The target is a phage tail assembly chaperone from Peptostreptococcus, and the sequence used may represent one domain of it.

Target sequence: MENTDKKADKVIKKLTTAEILGRRDDFRKRSGLTQELFIPELGYSVSFRKPTSEECRISFGMDDDMSDLYILSECMTEPNLKDPELLKEFGCIDSPLDIVEKIFSAGEVYNIALSIMTFAGYTSKYDTVDELKNK

Starting binder, a 76-residue minibinder: MVEKEKVRELFNEAIEQIPEENQEEARKILDEFLEKSGGKIGILKIFKAFSEVIELAEPPVAKKLANELSEFLSSN

Predicted complex (target, then binder):
Amino acid sequence: MENTDKKADKVIKKLTTAEILGRRDDFRKRSGLTQELFIPELGYSVSFRKPTSEECRISFGMDDDMSDLYILSECMTEPNLKDPELLKEFGCIDSPLDIVEKIFSAGEVYNIALSIMTFAGYTSKYDTVDELKNK
Amino acid sequence: MVEKEKVRELFNEAIEQIPEENQEEARKILDEFLEKSGGKIGILKIFKAFSEVIELAEPPVAKKLANELSEFLSSN
């Protein structure tokens, strides 16, 4: 397995229990990692984290027009779409998810939601180690 | 959001790749999903419903279908 060419050895490291324990703080931080995405129509970037399994489950149970809004509201880290001053200014205190479409167009919501799910790994293609050795 | 008819087309192509004995169940999943959906469907709902269909496929086909979903969503 590790007797492949040197390029494969550099790319493919095996995750062991000892490695996780030795780097436990790094593994604990993974859920907090964010991605920054440029929104061309606005000329600004936004940042988001990965949804938790619970957040995905909640979103899956919502109406079509609400599920993507919920994911943006929960996962966006900057801007903070739950900021009380922001919600008050846009009249969304009683209906907080309304803020999402006050800020973003329908197309932007689509593309941001897709980017969040992509960042979470829902669109990832996994290869076996043997598949990667075929280049 | 994605047009319902494009979503139906995606699912119909996926269902053809599922073992024949599971296709009726997959069509029931699709019919119920589309009945509850409006004319356009959000990303999260598509992921959820399609994952239920993928579970009815054999593993090599399930991997292929996951790739097809990713490609579909990226092109819309």

The target's site combined the helical residues F60, I71, Y110, A113, L114 and M117 with an acidic stretch including D64 and D68, and a loop from Y122 to D127. The binder faced it mainly with helices 3 and 4, and all replacements were in the binder. Structures and changes in binding alike were predicted by computation, and none was measured.

Trial 1 made S70T and L73M in helix 4. S70 had rested against target T123, while L73 had contacted target L114 and formed a backbone hydrogen bond to Y110. Predicted binding was weaker than for the starting design, which remained the running best. The variant could not be placed reliably, leaving open whether branching at 70 or a longer chain at 73 was responsible.

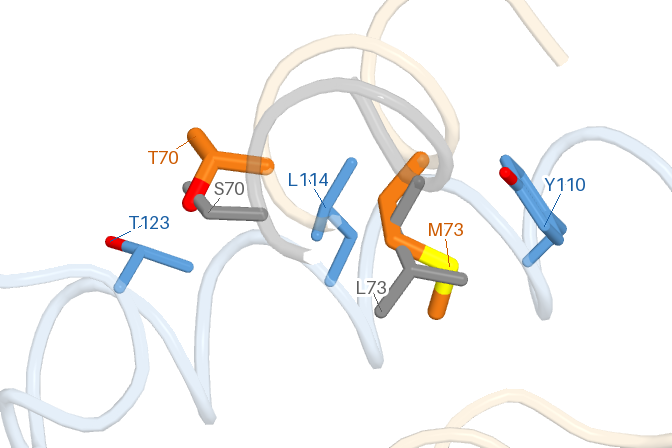
L73M and S70T near target Y110, L114 and T123, with old side chains gray, new ones orange and target residues blue. Only one of the repeated predictions is pictured each time, with dashes for its possible hydrogen bonds; some don't hold up in repeat predictions, and the text doesn't count them.

Trial 2 combined K45Y, F47Y and K48E in helix 3. K45 had lain against target F60, M62, D64 and S67, with a salt bridge to D64 and a hydrogen bond to the M62 backbone. F47 had met target M117, Y122 and T123, and K48 had met F60. The set was predicted to be strongly deleterious. No dependable pose emerged, but exchanging two positive charges for a neutral and a negative one plausibly suited the acidic site poorly.

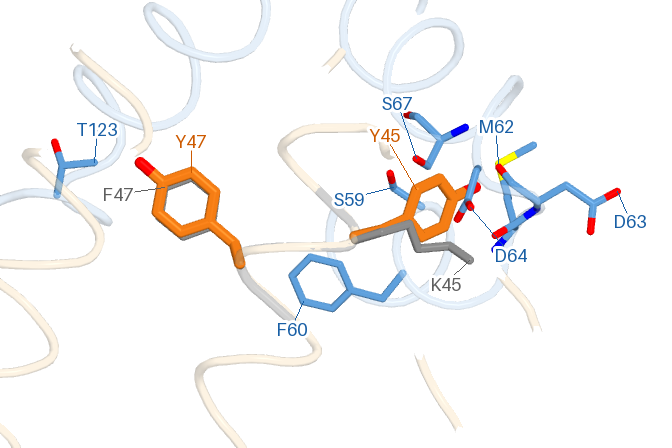
K45Y and F47Y, laid onto the earlier pose, near target F60, M62, D64 and T123.

Trial 3 introduced F47E and S70D, where phenylalanine had covered target M117, Y122 and T123 and serine had also touched T123. Predicted binding was much weaker, and the binder's placement was uncertain. Carboxylates are costly to remove from water, so two of them may have been ill suited to this largely nonpolar patch.

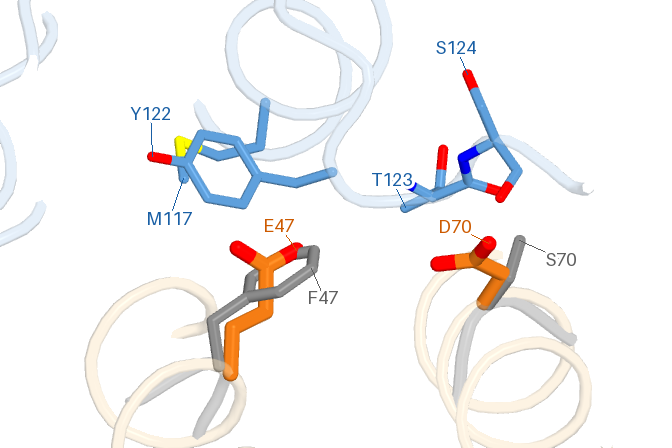
F47E and S70D, laid onto the earlier pose, near target M117, Y122 and T123.

Trial 4 altered the binder's C-terminal end with L73W, S74E and N76H. L73 had engaged target Y110 and L114, whereas S74 only grazed L114 and N76 only grazed Y110. Together they were predicted to be highly deleterious. Crowding by tryptophan was one possible cause, though no trustworthy structure was available to show it.

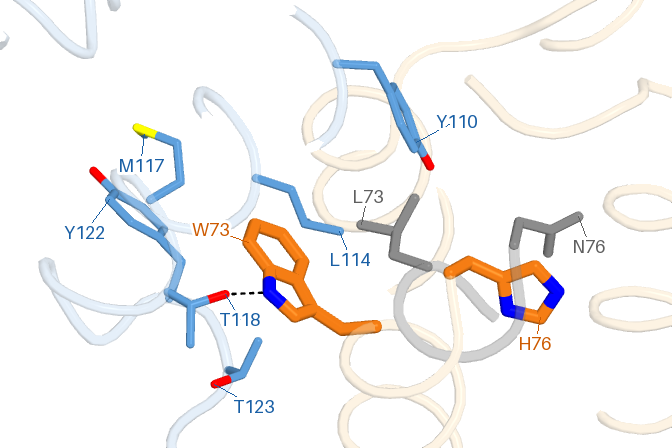
L73W and N76H near target Y110, L114 and M117.

Trial 5 paired K45I with K48R. Both lysines had touched target F60, and K45 had also bonded to M62 and D64. Predicted binding fell sharply, and the complex was poorly defined. Isoleucine can supply neither a salt bridge nor a side-chain hydrogen bond, which may have contributed.

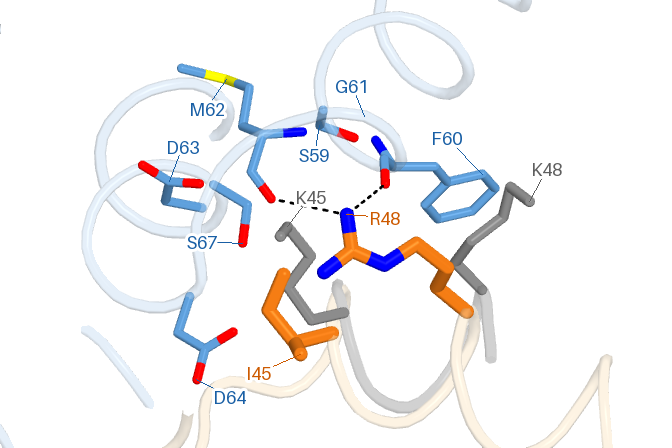
K45I and K48R near target F60, M62 and D64.

Trial 6 made K48R alone, at the lysine lying against target F60. It was predicted to be deleterious, and no reliable pose resulted. Since the charge was conserved, lysine's slender shape may have mattered here. The larger loss in trial 5 suggested that K45I had carried a cost of its own.

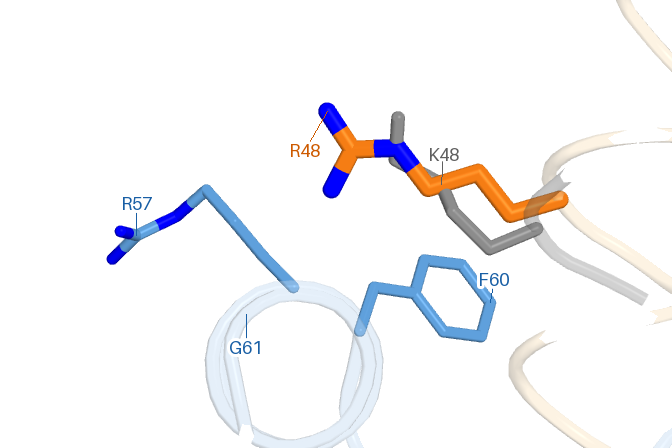
K48R near target R57, F60 and G61.

Trial 7 combined G42R, in the loop before helix 3, with K48M. G42 had lightly brushed target D64 and D68, and K48 had contacted F60. Predicted binding was far weaker, with no well-supported arrangement of the chains. Arginine might complement the aspartates, but the loop may have needed glycine's small size or flexibility, and the charge at 48 was lost as well.

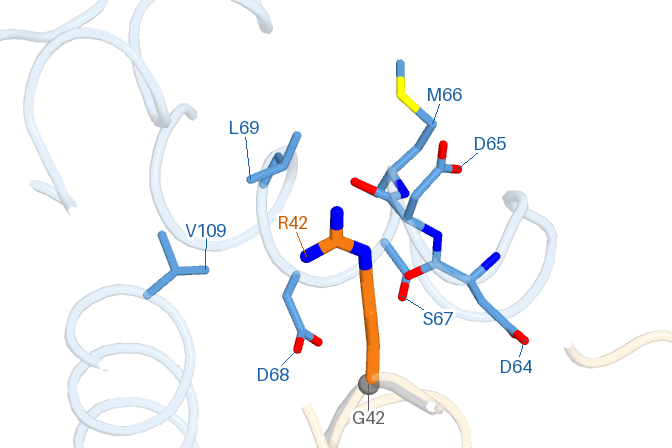
G42R, laid onto the earlier pose, near target D64, D65 and D68.

Trial 8 made L73I and N76R. The leucine had sat against target L114 with its backbone bonded to Y110, which the asparagine scarcely reached. The pair was predicted to be strongly deleterious. The pose was unresolved, although isoleucine's branching next to the backbone could have disturbed the end of helix 4.

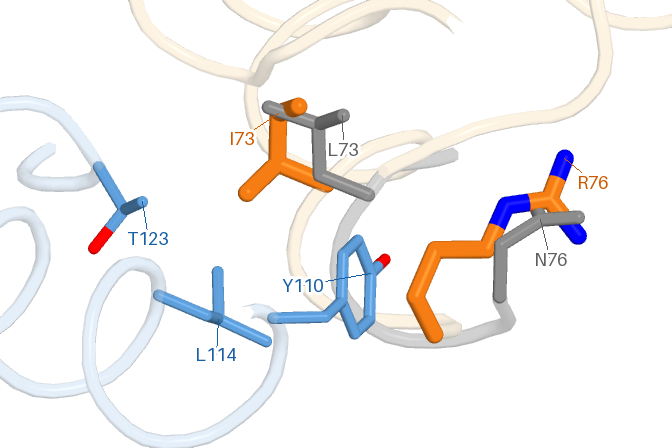
L73I and N76R near target Y110, L114 and T123.

Trial 9 introduced L44Y and K63H. L44 had nestled among target F60, D68, I71 and M117, with a backbone hydrogen bond to D68. K63 had formed a salt bridge to target E131 and a hydrogen bond to the Y126 backbone. Predicted binding was weaker, and the placement doubtful. A rigid ring may have fitted the pocket at 44 badly, or mostly uncharged histidine may have forfeited the salt bridge.

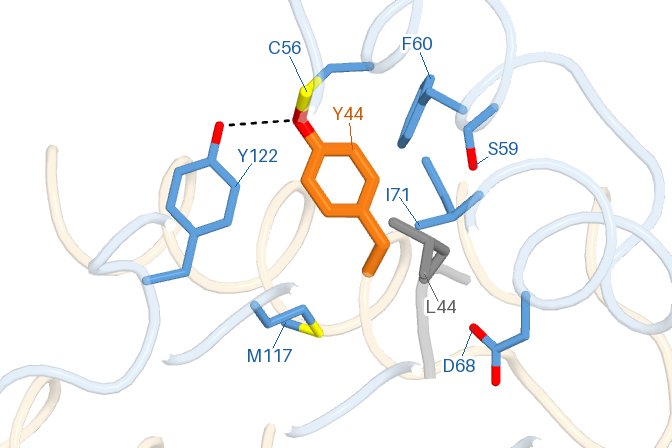
L44Y near target F60, D68, I71 and M117.

Trial 10 made K36A in helix 2, where lysine had only marginal contact with target D64. The replacement was predicted to be neutral and was not retained. Alanine made no persistent target contact, and binder K45 lost its contact with target S67. Position 36 appeared to be peripheral.

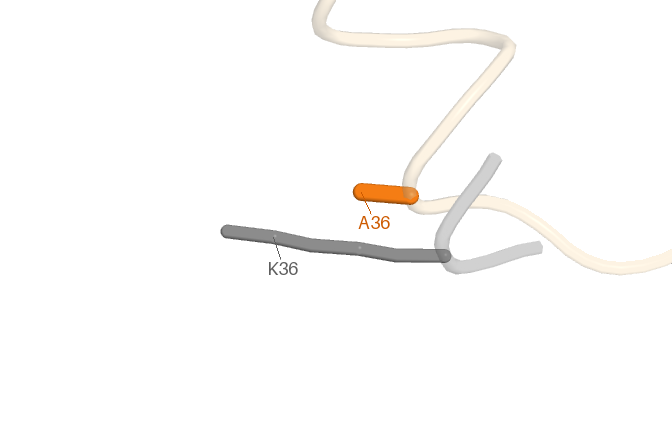
K36A, with no target residue close enough to be drawn.

Trial 11, still built on the starting design, combined L44G and N76Q. L44 had occupied the pocket lined by target F60, D68, I71 and M117, and N76 had skimmed Y110. Predicted binding was stronger, and this variant became the running best. G44 kept only the backbone hydrogen bond to D68, while Q76 settled against Y110. Binder I43 and F47 gained contact with target L114 and binder F33 with F60, although binder K63 lost its salt bridge to E131. Glutamine's longer reach or a resettling of helix 3 could have explained the gain, but neither replacement was tested alone.

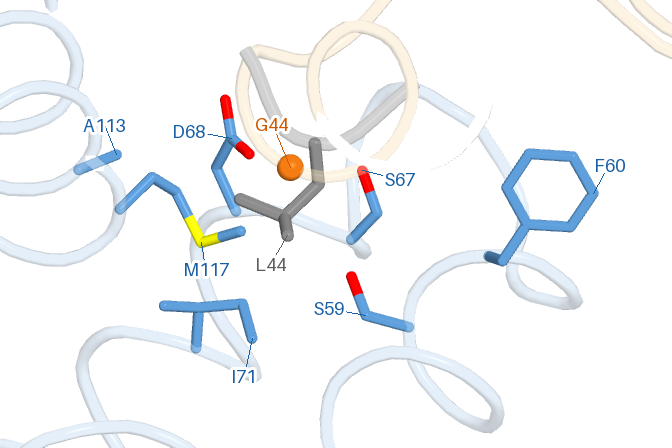
L44G near target F60, D68, I71 and M117.

Trial 12 made G44M, where glycine had offered only its backbone bond to target D68. This was predicted to be beneficial and was carried forward with Q76. M44 preserved the bond and contacted target C56, F60, S67, D68, I71 and M117. Binder K45 gained a hydrogen bond to the F60 backbone, while binder M1, F33 and K45 lost contact with target D65, F60 and S67, respectively. Flexible, unbranched methionine probably filled the vacant pocket while adapting to its shape.

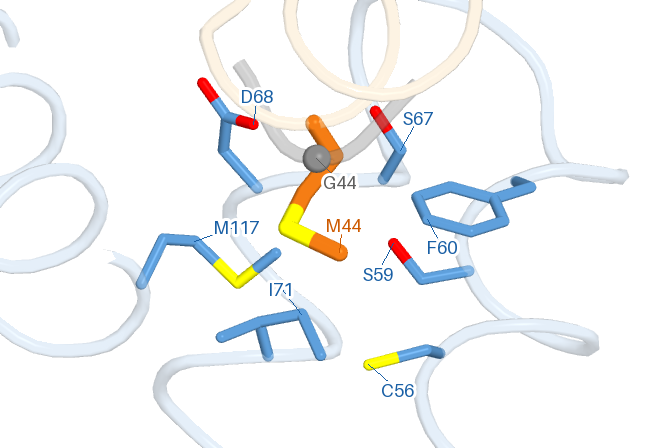
G44M near target C56, F60, S67, D68, I71 and M117.

Trial 13 paired K45R with L73V. In the running best, K45 had touched target F60, hydrogen-bonded to the F60 and M62 backbones and formed a salt bridge with D64. L73 had engaged target Y110 and L114. Predicted binding was much weaker. R45 kept the salt bridge but lost the F60 contact and both hydrogen bonds, whereas V73 retained leucine's partners. Among other shifts, binder M44 lost target C56 and binder F47 lost L114, while K63 regained its salt bridge to E131. The pattern suggested that arginine could not reproduce lysine's fit against the target backbone, though valine may also have contributed.

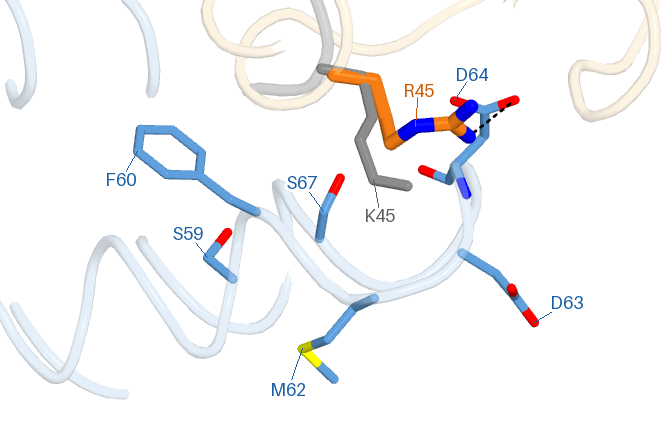
K45R near target F60, M62 and D64.

Trial 14 combined I43T, K48E and S74T. I43 had lain against target Y110, A113 and L114 with its backbone bonded to D68, K48 had met F60, and S74 had grazed L114. The combination was predicted to be highly deleterious and gave no credible pose. A hydroxyl in the nonpolar patch at 43 and charge reversal at 48 were both plausible causes.

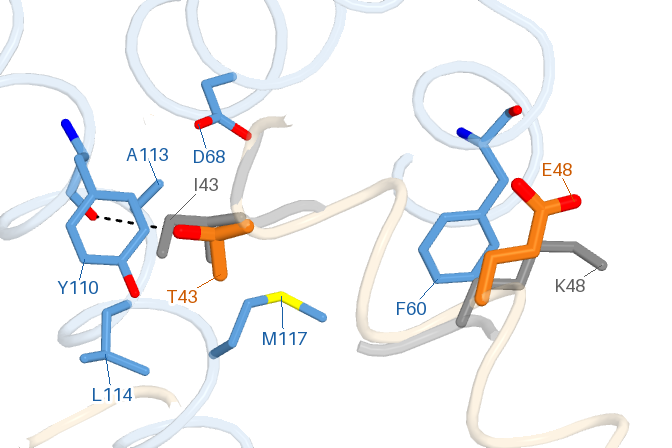
I43T and K48E near target F60, D68, Y110, A113 and L114.

Trial 15 made K63Y and L73I. By then K63 lay against target K125 and formed a salt bridge with D127, close to the like-charged K135, while L73 still met Y110 and L114. Predicted binding dropped steeply, and the pose was indeterminate. Tyrosine removed the charge needed for the bridge, but L73I had also featured in the loss in trial 8, so the cause remained ambiguous.

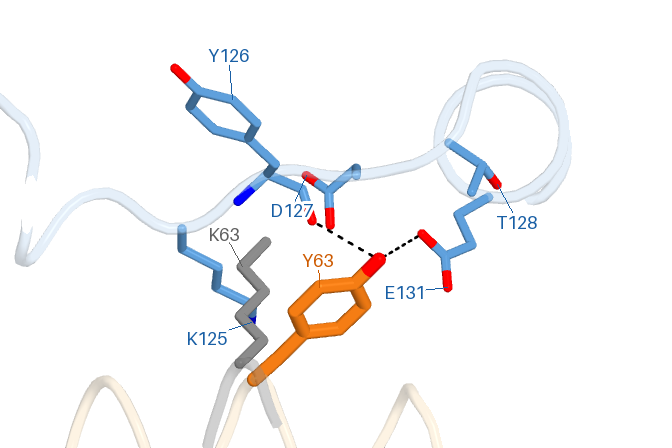
K63Y near target K125, D127 and E131.

Trial 16 introduced I43V, F47I and A62E. I43 had contacted target D68, Y110, A113 and L114, F47 had spanned L114, M117, Y122 and T123, and A62 had touched K125. The set was predicted to be beneficial and was adopted. V43 kept all of isoleucine's partners, I47 retained M117 and Y122, and E62 only brushed K125. Binder K45 regained target S67 and binder K63 no longer lay close to K135, while binder M44 lost C56 and binder S70 lost T123. Smaller nonpolar side chains may have seated helix 3 better, but the contacts did not clearly explain the gain or assign it to one replacement.

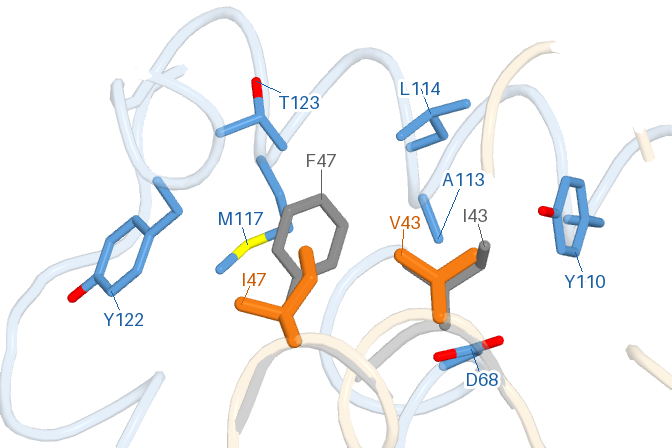
I43V and F47I near target Y110, A113, L114, M117 and Y122.

The design from trial 16 was the overall best, carrying I43V, L44M, F47I, A62E and N76Q. Its interface was modelled with confidence, and its predicted binding was far stronger than that of the start.

Final binder sequence: MVEKEKVRELFNEAIEQIPEENQEEARKILDEFLEKSGGKIGVMKIIKAFSEVIELAEPPVEKKLANELSEFLSSQ

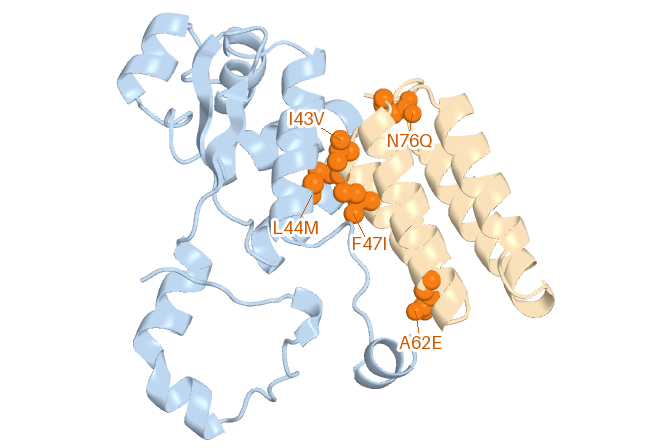
The final complex, with the target pale blue, the binder pale orange and side chains differing from the start as orange spheres.

Overall, the predictions favored a nonpolar face on binder helix 3: valine at 43 against target Y110, A113 and L114, methionine at 44 between F60, I71 and M117, and isoleucine at 47 against M117 and Y122. Of these, only methionine was assessed alone, against glycine. The backbone at 43 and 44 bonded to target D68, and that of binder G38 to D64. Lysine was favored at 45, reaching the target's F60 and M62 backbones beside D64, and at 48 against F60, with even arginine a poorer substitute. Further along the binder, the best design kept K63 paired with target D127, L73 against L114 and Y110, and Q76 against Y110. The predictions argued against acidic or polar replacements on the nonpolar face, and against exchanging K45, K48, K63 or L73, although most of that evidence came from combined replacements with uncertain poses.